Scientist: The target is a START domain-containing protein from Acinetobacter.

Target sequence: MLLSLLTTQSTSAEQARLKINKQNIKVWTYQTSRNPAASYKAETVFNVPLERAVALIMDVERAQQWVPYMGKISILNRDDQAGEFLLHVVMDLPFPLKDRDLIIQSKITRERNGTVNIRNRGMADSRFSQPDYIRLQDYQGDWTFQRLGANKVKVTTMGYVNPEGSLPISFMNMFVEQQPYQMLKIMRSELERPMYINAKLPVAIQ

Starting binder: DREDLVDMAIRMLRKFERRMAKRSPALSDFARKILRAIESGAKGGDLDDVVALFNKLAINADGDDYEDVMQAYFLLIYLMTN

Every structure and outcome here is computed, and none of these binders has been made or measured.

What happens with leucine in place of the binder's Tyr66 and asparagine in place of Phe74?

Colleague: That variant is predicted to bind far worse, with no reliable placement on the target. Both original rings are on the binder's fourth helix: Tyr66 lies against the target's Pro68, Tyr69, Gln178 and Gln182, and Phe74 among its Phe95, Pro96, Leu97, Pro168 and Phe171. Polar asparagine probably suits that greasy patch poorly, but either mutation could be responsible.

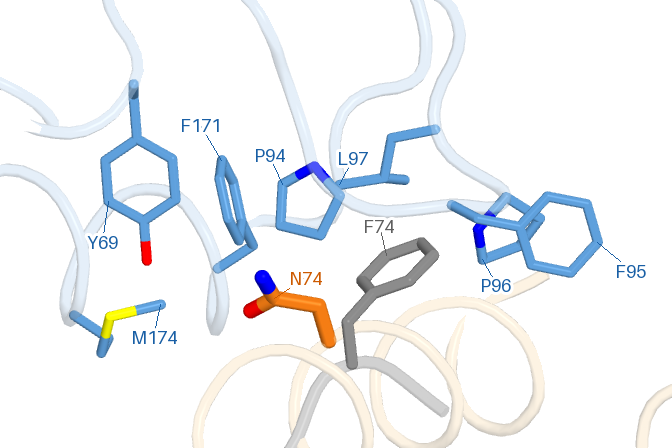
Asparagine (orange) in place of Phe74 (gray), with target residues in blue, including Phe95, Leu97 and Phe171. Only one of the repeated predictions is pictured each time, with dashes for its possible hydrogen bonds; the discussion ignores those that don't recur across predictions.

Scientist: And isoleucine in place of Asn55, with asparagine in place of Glu67?

Colleague: Predicted binding is about the same. On the third helix, Ile55 sits more snugly against the target's Met174, while Asn67 loses the glutamate's hydrogen bond to the backbone of the target's Tyr69. The effects may cancel, or both may be small.

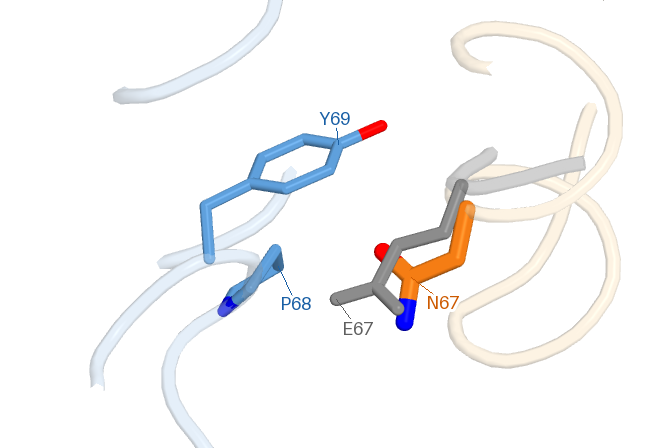
Asparagine in place of Glu67, beside the target's Pro68 and Tyr69.

Scientist: What about valine in place of Tyr78?

Colleague: It makes little difference to predicted binding. Valine still reaches the target's Pro96, so this fourth-helix contact apparently needs no ring. We keep the starting design.

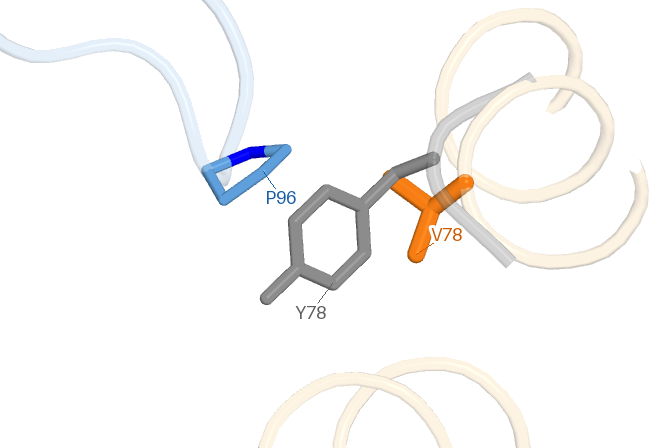
Valine in place of Tyr78, with the target's Pro96.

Scientist: Suppose we put arginine in place of Ala9 and isoleucine in place of Tyr66?

Colleague: The binder is expected to bind far worse, and its position becomes uncertain. Ala9, on the first helix, only grazes the target's Phe95, and a long, charged replacement may not fit. Isoleucine also removes the ring beside the target's Tyr69. Both variants with an aliphatic residue at 66 fare badly, though each carries another mutation.

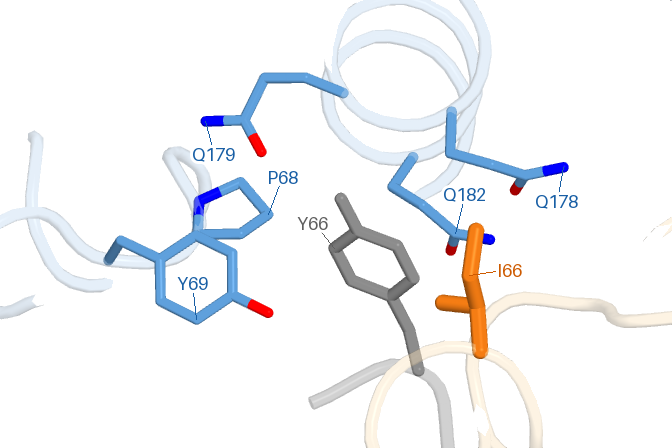
Isoleucine in place of Tyr66, overlaid on the earlier design's pose, near the target's Pro68, Tyr69, Gln178, Gln179 and Gln182.

Scientist: How does tryptophan in place of Glu67 do?

Colleague: It is predicted to bind far worse, with no dependable bound structure. The glutamate touches the target's Tyr69 and hydrogen-bonds to its backbone. Since the asparagine variant tolerates losing that bond, tryptophan's bulk is the likelier problem.

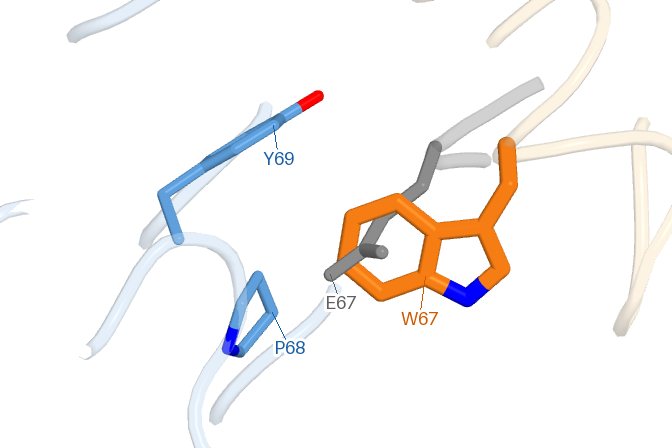
Tryptophan in place of Glu67, next to the target's Pro68 and Tyr69.

Scientist: And valine in place of Phe74?

Colleague: This one is predicted to bind better and becomes the best design so far. Valine keeps the contacts with the target's Leu97 and Phe171 and adds Pro94, while giving up Phe95, Pro96 and Pro168. A compact hydrophobic side chain may let the helix settle more comfortably against these loops.

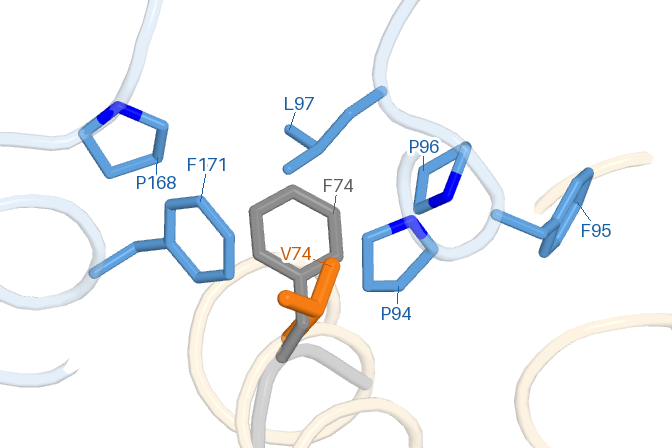
Valine in place of Phe74, among the target's Pro94, Phe95, Pro96, Leu97, Pro168 and Phe171.

Scientist: With Val74 kept, what about leucine in place of Ile59 and threonine in place of Glu67?

Colleague: The prediction hardly moves. Residue 59, on the third helix, trades the target's Ile20 for Glu177. Thr67 stays against the target's Tyr69 and makes a backbone hydrogen bond with it, so a small polar residue seems acceptable there.

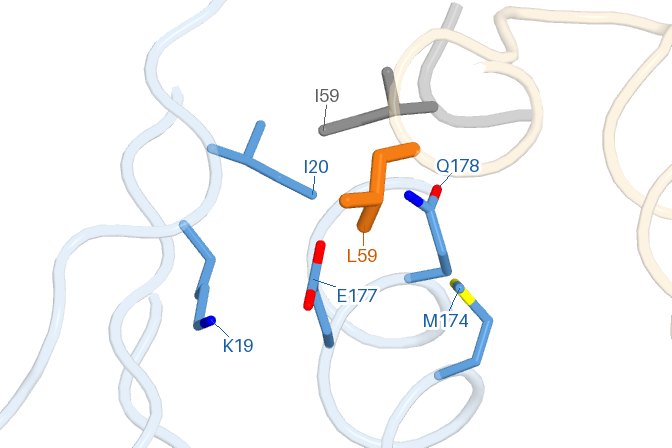
Leucine in place of Ile59, near the target's Lys19, Ile20, Met174, Glu177 and Gln178.

Scientist: Does glycine in place of Ala9 matter?

Colleague: Predicted binding stays level. Either residue just brushes the target's Phe95, so the methyl group seems to contribute little. Elsewhere, the binder's Tyr66 loses its hydrogen bond to the target's Gln179, with no evident net cost.

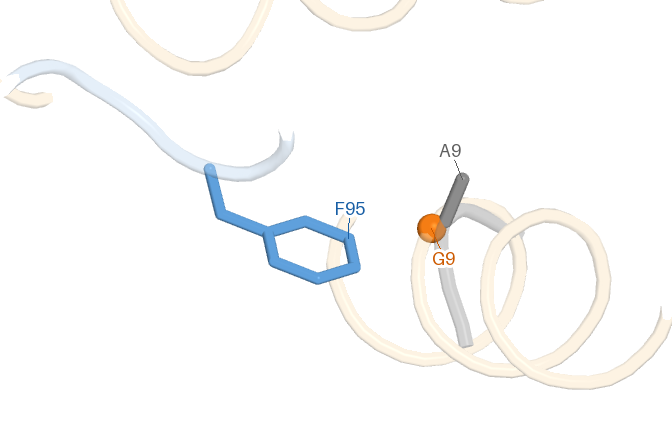
Glycine in place of Ala9, near the target's Phe95.

Scientist: What does arginine in place of Asn55 do?

Colleague: It gives a binder predicted to bind better, now the best design so far. Asparagine rests against the target's Met174. Arginine keeps that contact, forms a salt bridge with Glu177 and hydrogen-bonds to the backbone of Lys19. Its long stem and positive tip plausibly suit a hydrophobic spot bordered by an acid. The binder's Ile59 also gains contact with the target's Lys22 and Tyr181.

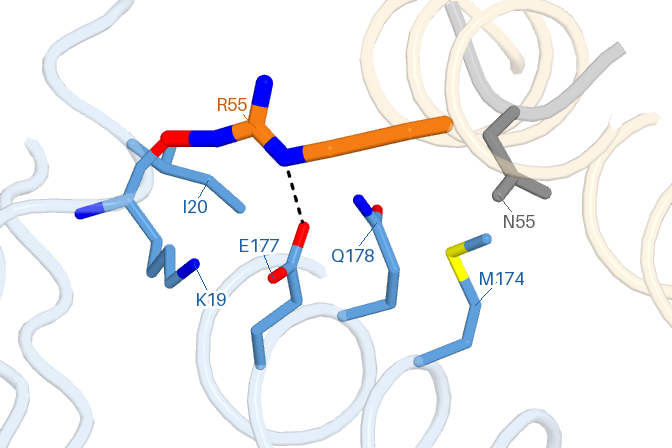
Arginine in place of Asn55, with the target's Lys19, Ile20, Met174, Glu177 and Gln178.

Scientist: On top of Val74 and Arg55, what about alanine in place of Glu67 and arginine in place of Leu75?

Colleague: Together they are predicted to bind worse. Ala67 has only slight contact with the target's Tyr69, and Arg75 largely loses the leucine's contact with the target's Phe95. Thinner hydrophobic packing is a reasonable explanation, but the two mutations can't be separated.

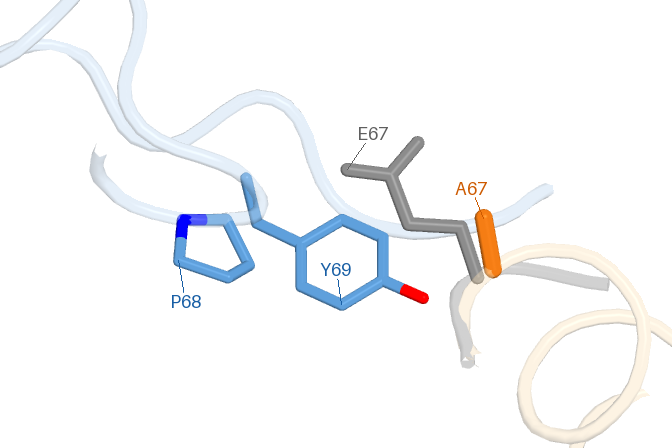
Alanine in place of Glu67, by the target's Pro68 and Tyr69.

Scientist: And glutamate in place of Asp62?

Colleague: There is no real change in predicted binding. Asp62, in the loop before the fourth helix, forms a salt bridge with the target's Lys185, whereas glutamate finds no lasting partner. That bridge may be worth little, or a hydrogen bond regained between the binder's Glu67 and the target's Tyr69 backbone may compensate.

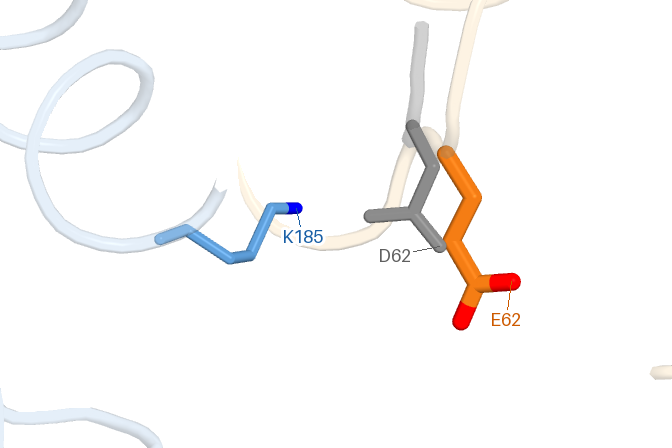
Glutamate in place of Asp62, with the target's Lys185.

Scientist: What about glutamate in place of Ile59?

Colleague: It is expected to bind about equally well. The contacts with the target's Ile20, Lys22 and Tyr181 disappear, while the backbone hydrogen bond to Gln178 remains. That suggests the isoleucine side chain is dispensable.

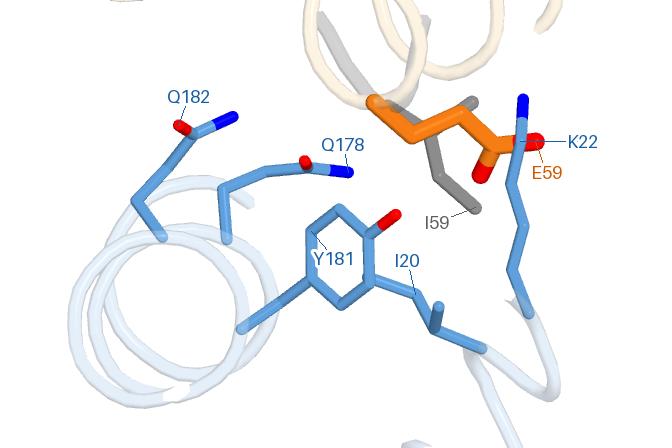
Glutamate in place of Ile59, near the target's Ile20, Lys22, Gln178, Tyr181 and Gln182.

Scientist: And methionine in place of both Leu5 and Ile59?

Colleague: Modelled binding is essentially unchanged. Met5, on the first helix, touches the target's Pro96 as well as Phe95. Met59 keeps the target's Ile20, Tyr181 and Gln178, loses Lys22 and adds a backbone hydrogen bond with Lys185. The added contacts bring no predicted advantage.

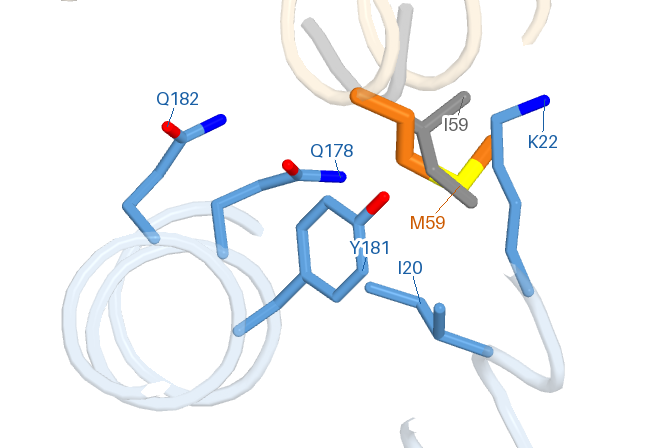
Methionine in place of Ile59, among the target's Ile20, Lys22, Gln178, Tyr181 and Gln182.

Scientist: How about phenylalanine in place of Tyr66?

Colleague: The two are predicted to bind much alike. Phenylalanine preserves the contacts with the target's Pro68, Tyr69, Gln178 and Gln182, and the tyrosine's hydrogen bond to Gln179 is already absent in the best design so far. The hydroxyl looks optional, and the leucine and isoleucine variants hint that the ring is what counts.

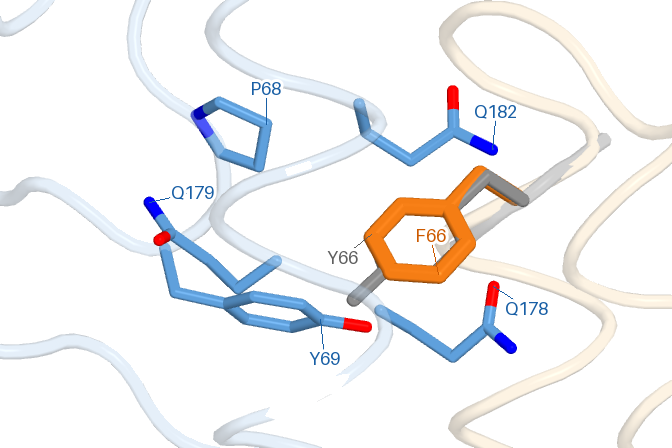
Phenylalanine in place of Tyr66, with the target's Pro68, Tyr69, Gln178, Gln179 and Gln182.

Scientist: What happens with leucine in place of Gln71 and glutamine in place of Tyr73?

Colleague: This pair is predicted to bind far worse, and no convincing complex emerges. Both original fourth-helix residues hydrogen-bond to the target's backbone, Gln71 at Phe95 and Tyr73 at Ser170, and Tyr73 also leans on the target's Met174. Leucine's side chain cannot hydrogen-bond, and glutamine lacks tyrosine's reach and flat surface, so both may contribute.

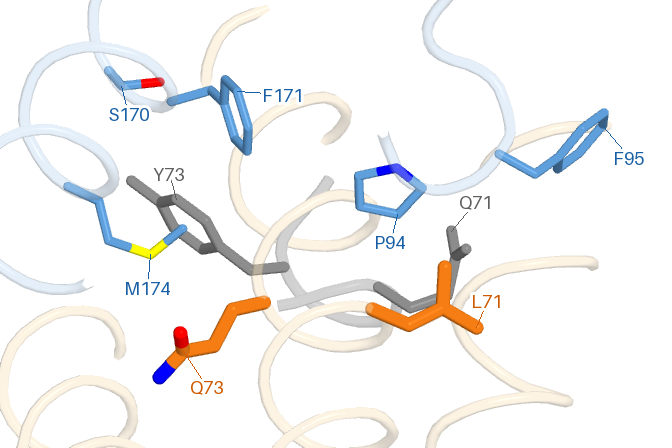
Leucine in place of Gln71 and glutamine in place of Tyr73, near the target's Pro94, Phe95, Ser170, Phe171 and Met174.

Scientist: And isoleucine in place of Gln71, alone?

Colleague: That is predicted to bind worse. Isoleucine still touches the target's Pro94 but loses both the contact with Phe95 and the hydrogen bond to its backbone. Even this hydrophobic loop exposes polar backbone atoms, which probably favor glutamine's amide as a partner.

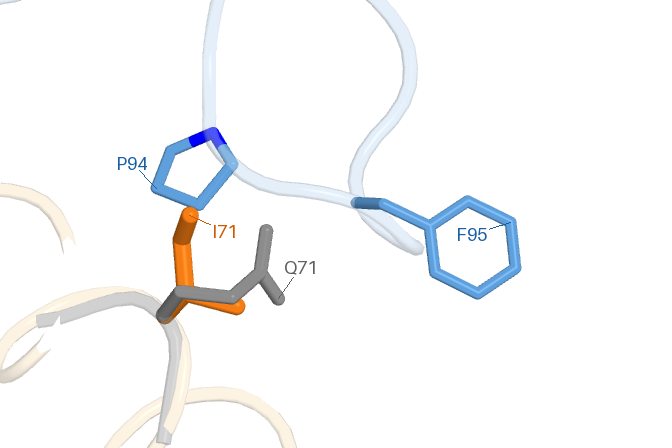
Isoleucine in place of Gln71, beside the target's Pro94 and Phe95.

Scientist: What about leucine in place of Ala58 and asparagine in place of Ile59?

Colleague: The variant is predicted to bind better, and both mutations are kept. Leu58, on the third helix, retains alanine's contact with the target's Gln178 and its backbone hydrogen bond to Gln182, and now reaches Met174. Asn59 stays against the target's Ile20, gives up Lys22 and Tyr181, and hydrogen-bonds to Gln178, where isoleucine bonded through its backbone. Fuller packing and a well-placed amide could each help, but neither is tried alone.

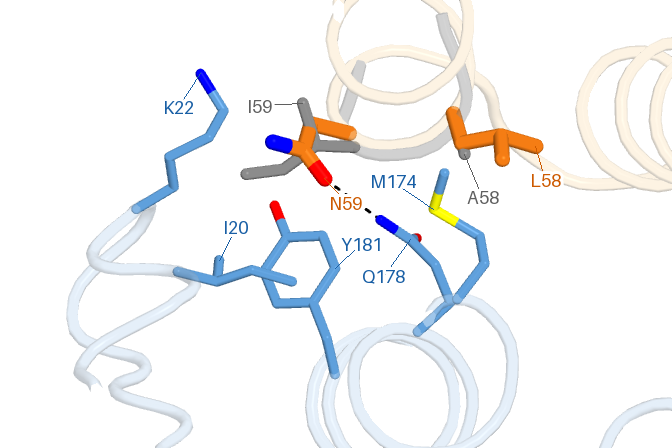
Leucine in place of Ala58 and asparagine in place of Ile59, with the target's Ile20, Lys22, Met174, Gln178 and Tyr181.

Scientist: Which design is best overall?

Colleague: That one, carrying Arg55, Leu58, Asn59 and Val74. It is predicted to bind far better than the starting binder, and its modelled interface is confident.

Final sequence: DREDLVDMAIRMLRKFERRMAKRSPALSDFARKILRAIESGAKGGDLDDVVALFRKLLNNADGDDYEDVMQAYVLLIYLMTN

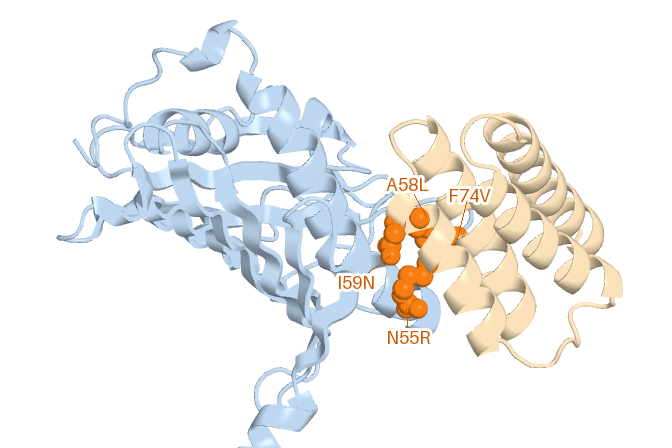
The final complex, with the target in pale blue, the binder in pale orange and the side chains that differ from the start as orange spheres.

Scientist: So what does this target want from a binder?

Colleague: The predictions favor an interface carried by the binder's third and fourth helices. On the fourth, they favor compact, hydrophobic valine at 74, against the target's Pro94, Leu97 and Phe171, and glutamine at 71 to bond with the target's Phe95 backbone. They also support keeping an aromatic ring at 66, tyrosine at 73 and leucine at 75, although the evidence against replacing these comes from paired mutations. Met70 touches the target's Tyr69 and Phe171 but is never varied.

On the third helix, they favor arginine at 55, reaching across the target's Met174 to Glu177, and leucine at 58 together with asparagine at 59 around the target's Gln178. Binder positions 5, 59, 62 and 78 tolerate the substitutions tried.

The clearest things to avoid are bulky tryptophan at 67 and a purely hydrophobic side chain at 71. Asparagine at 74 and arginine at 9 or 75 are also suspect, though each appears only alongside another mutation.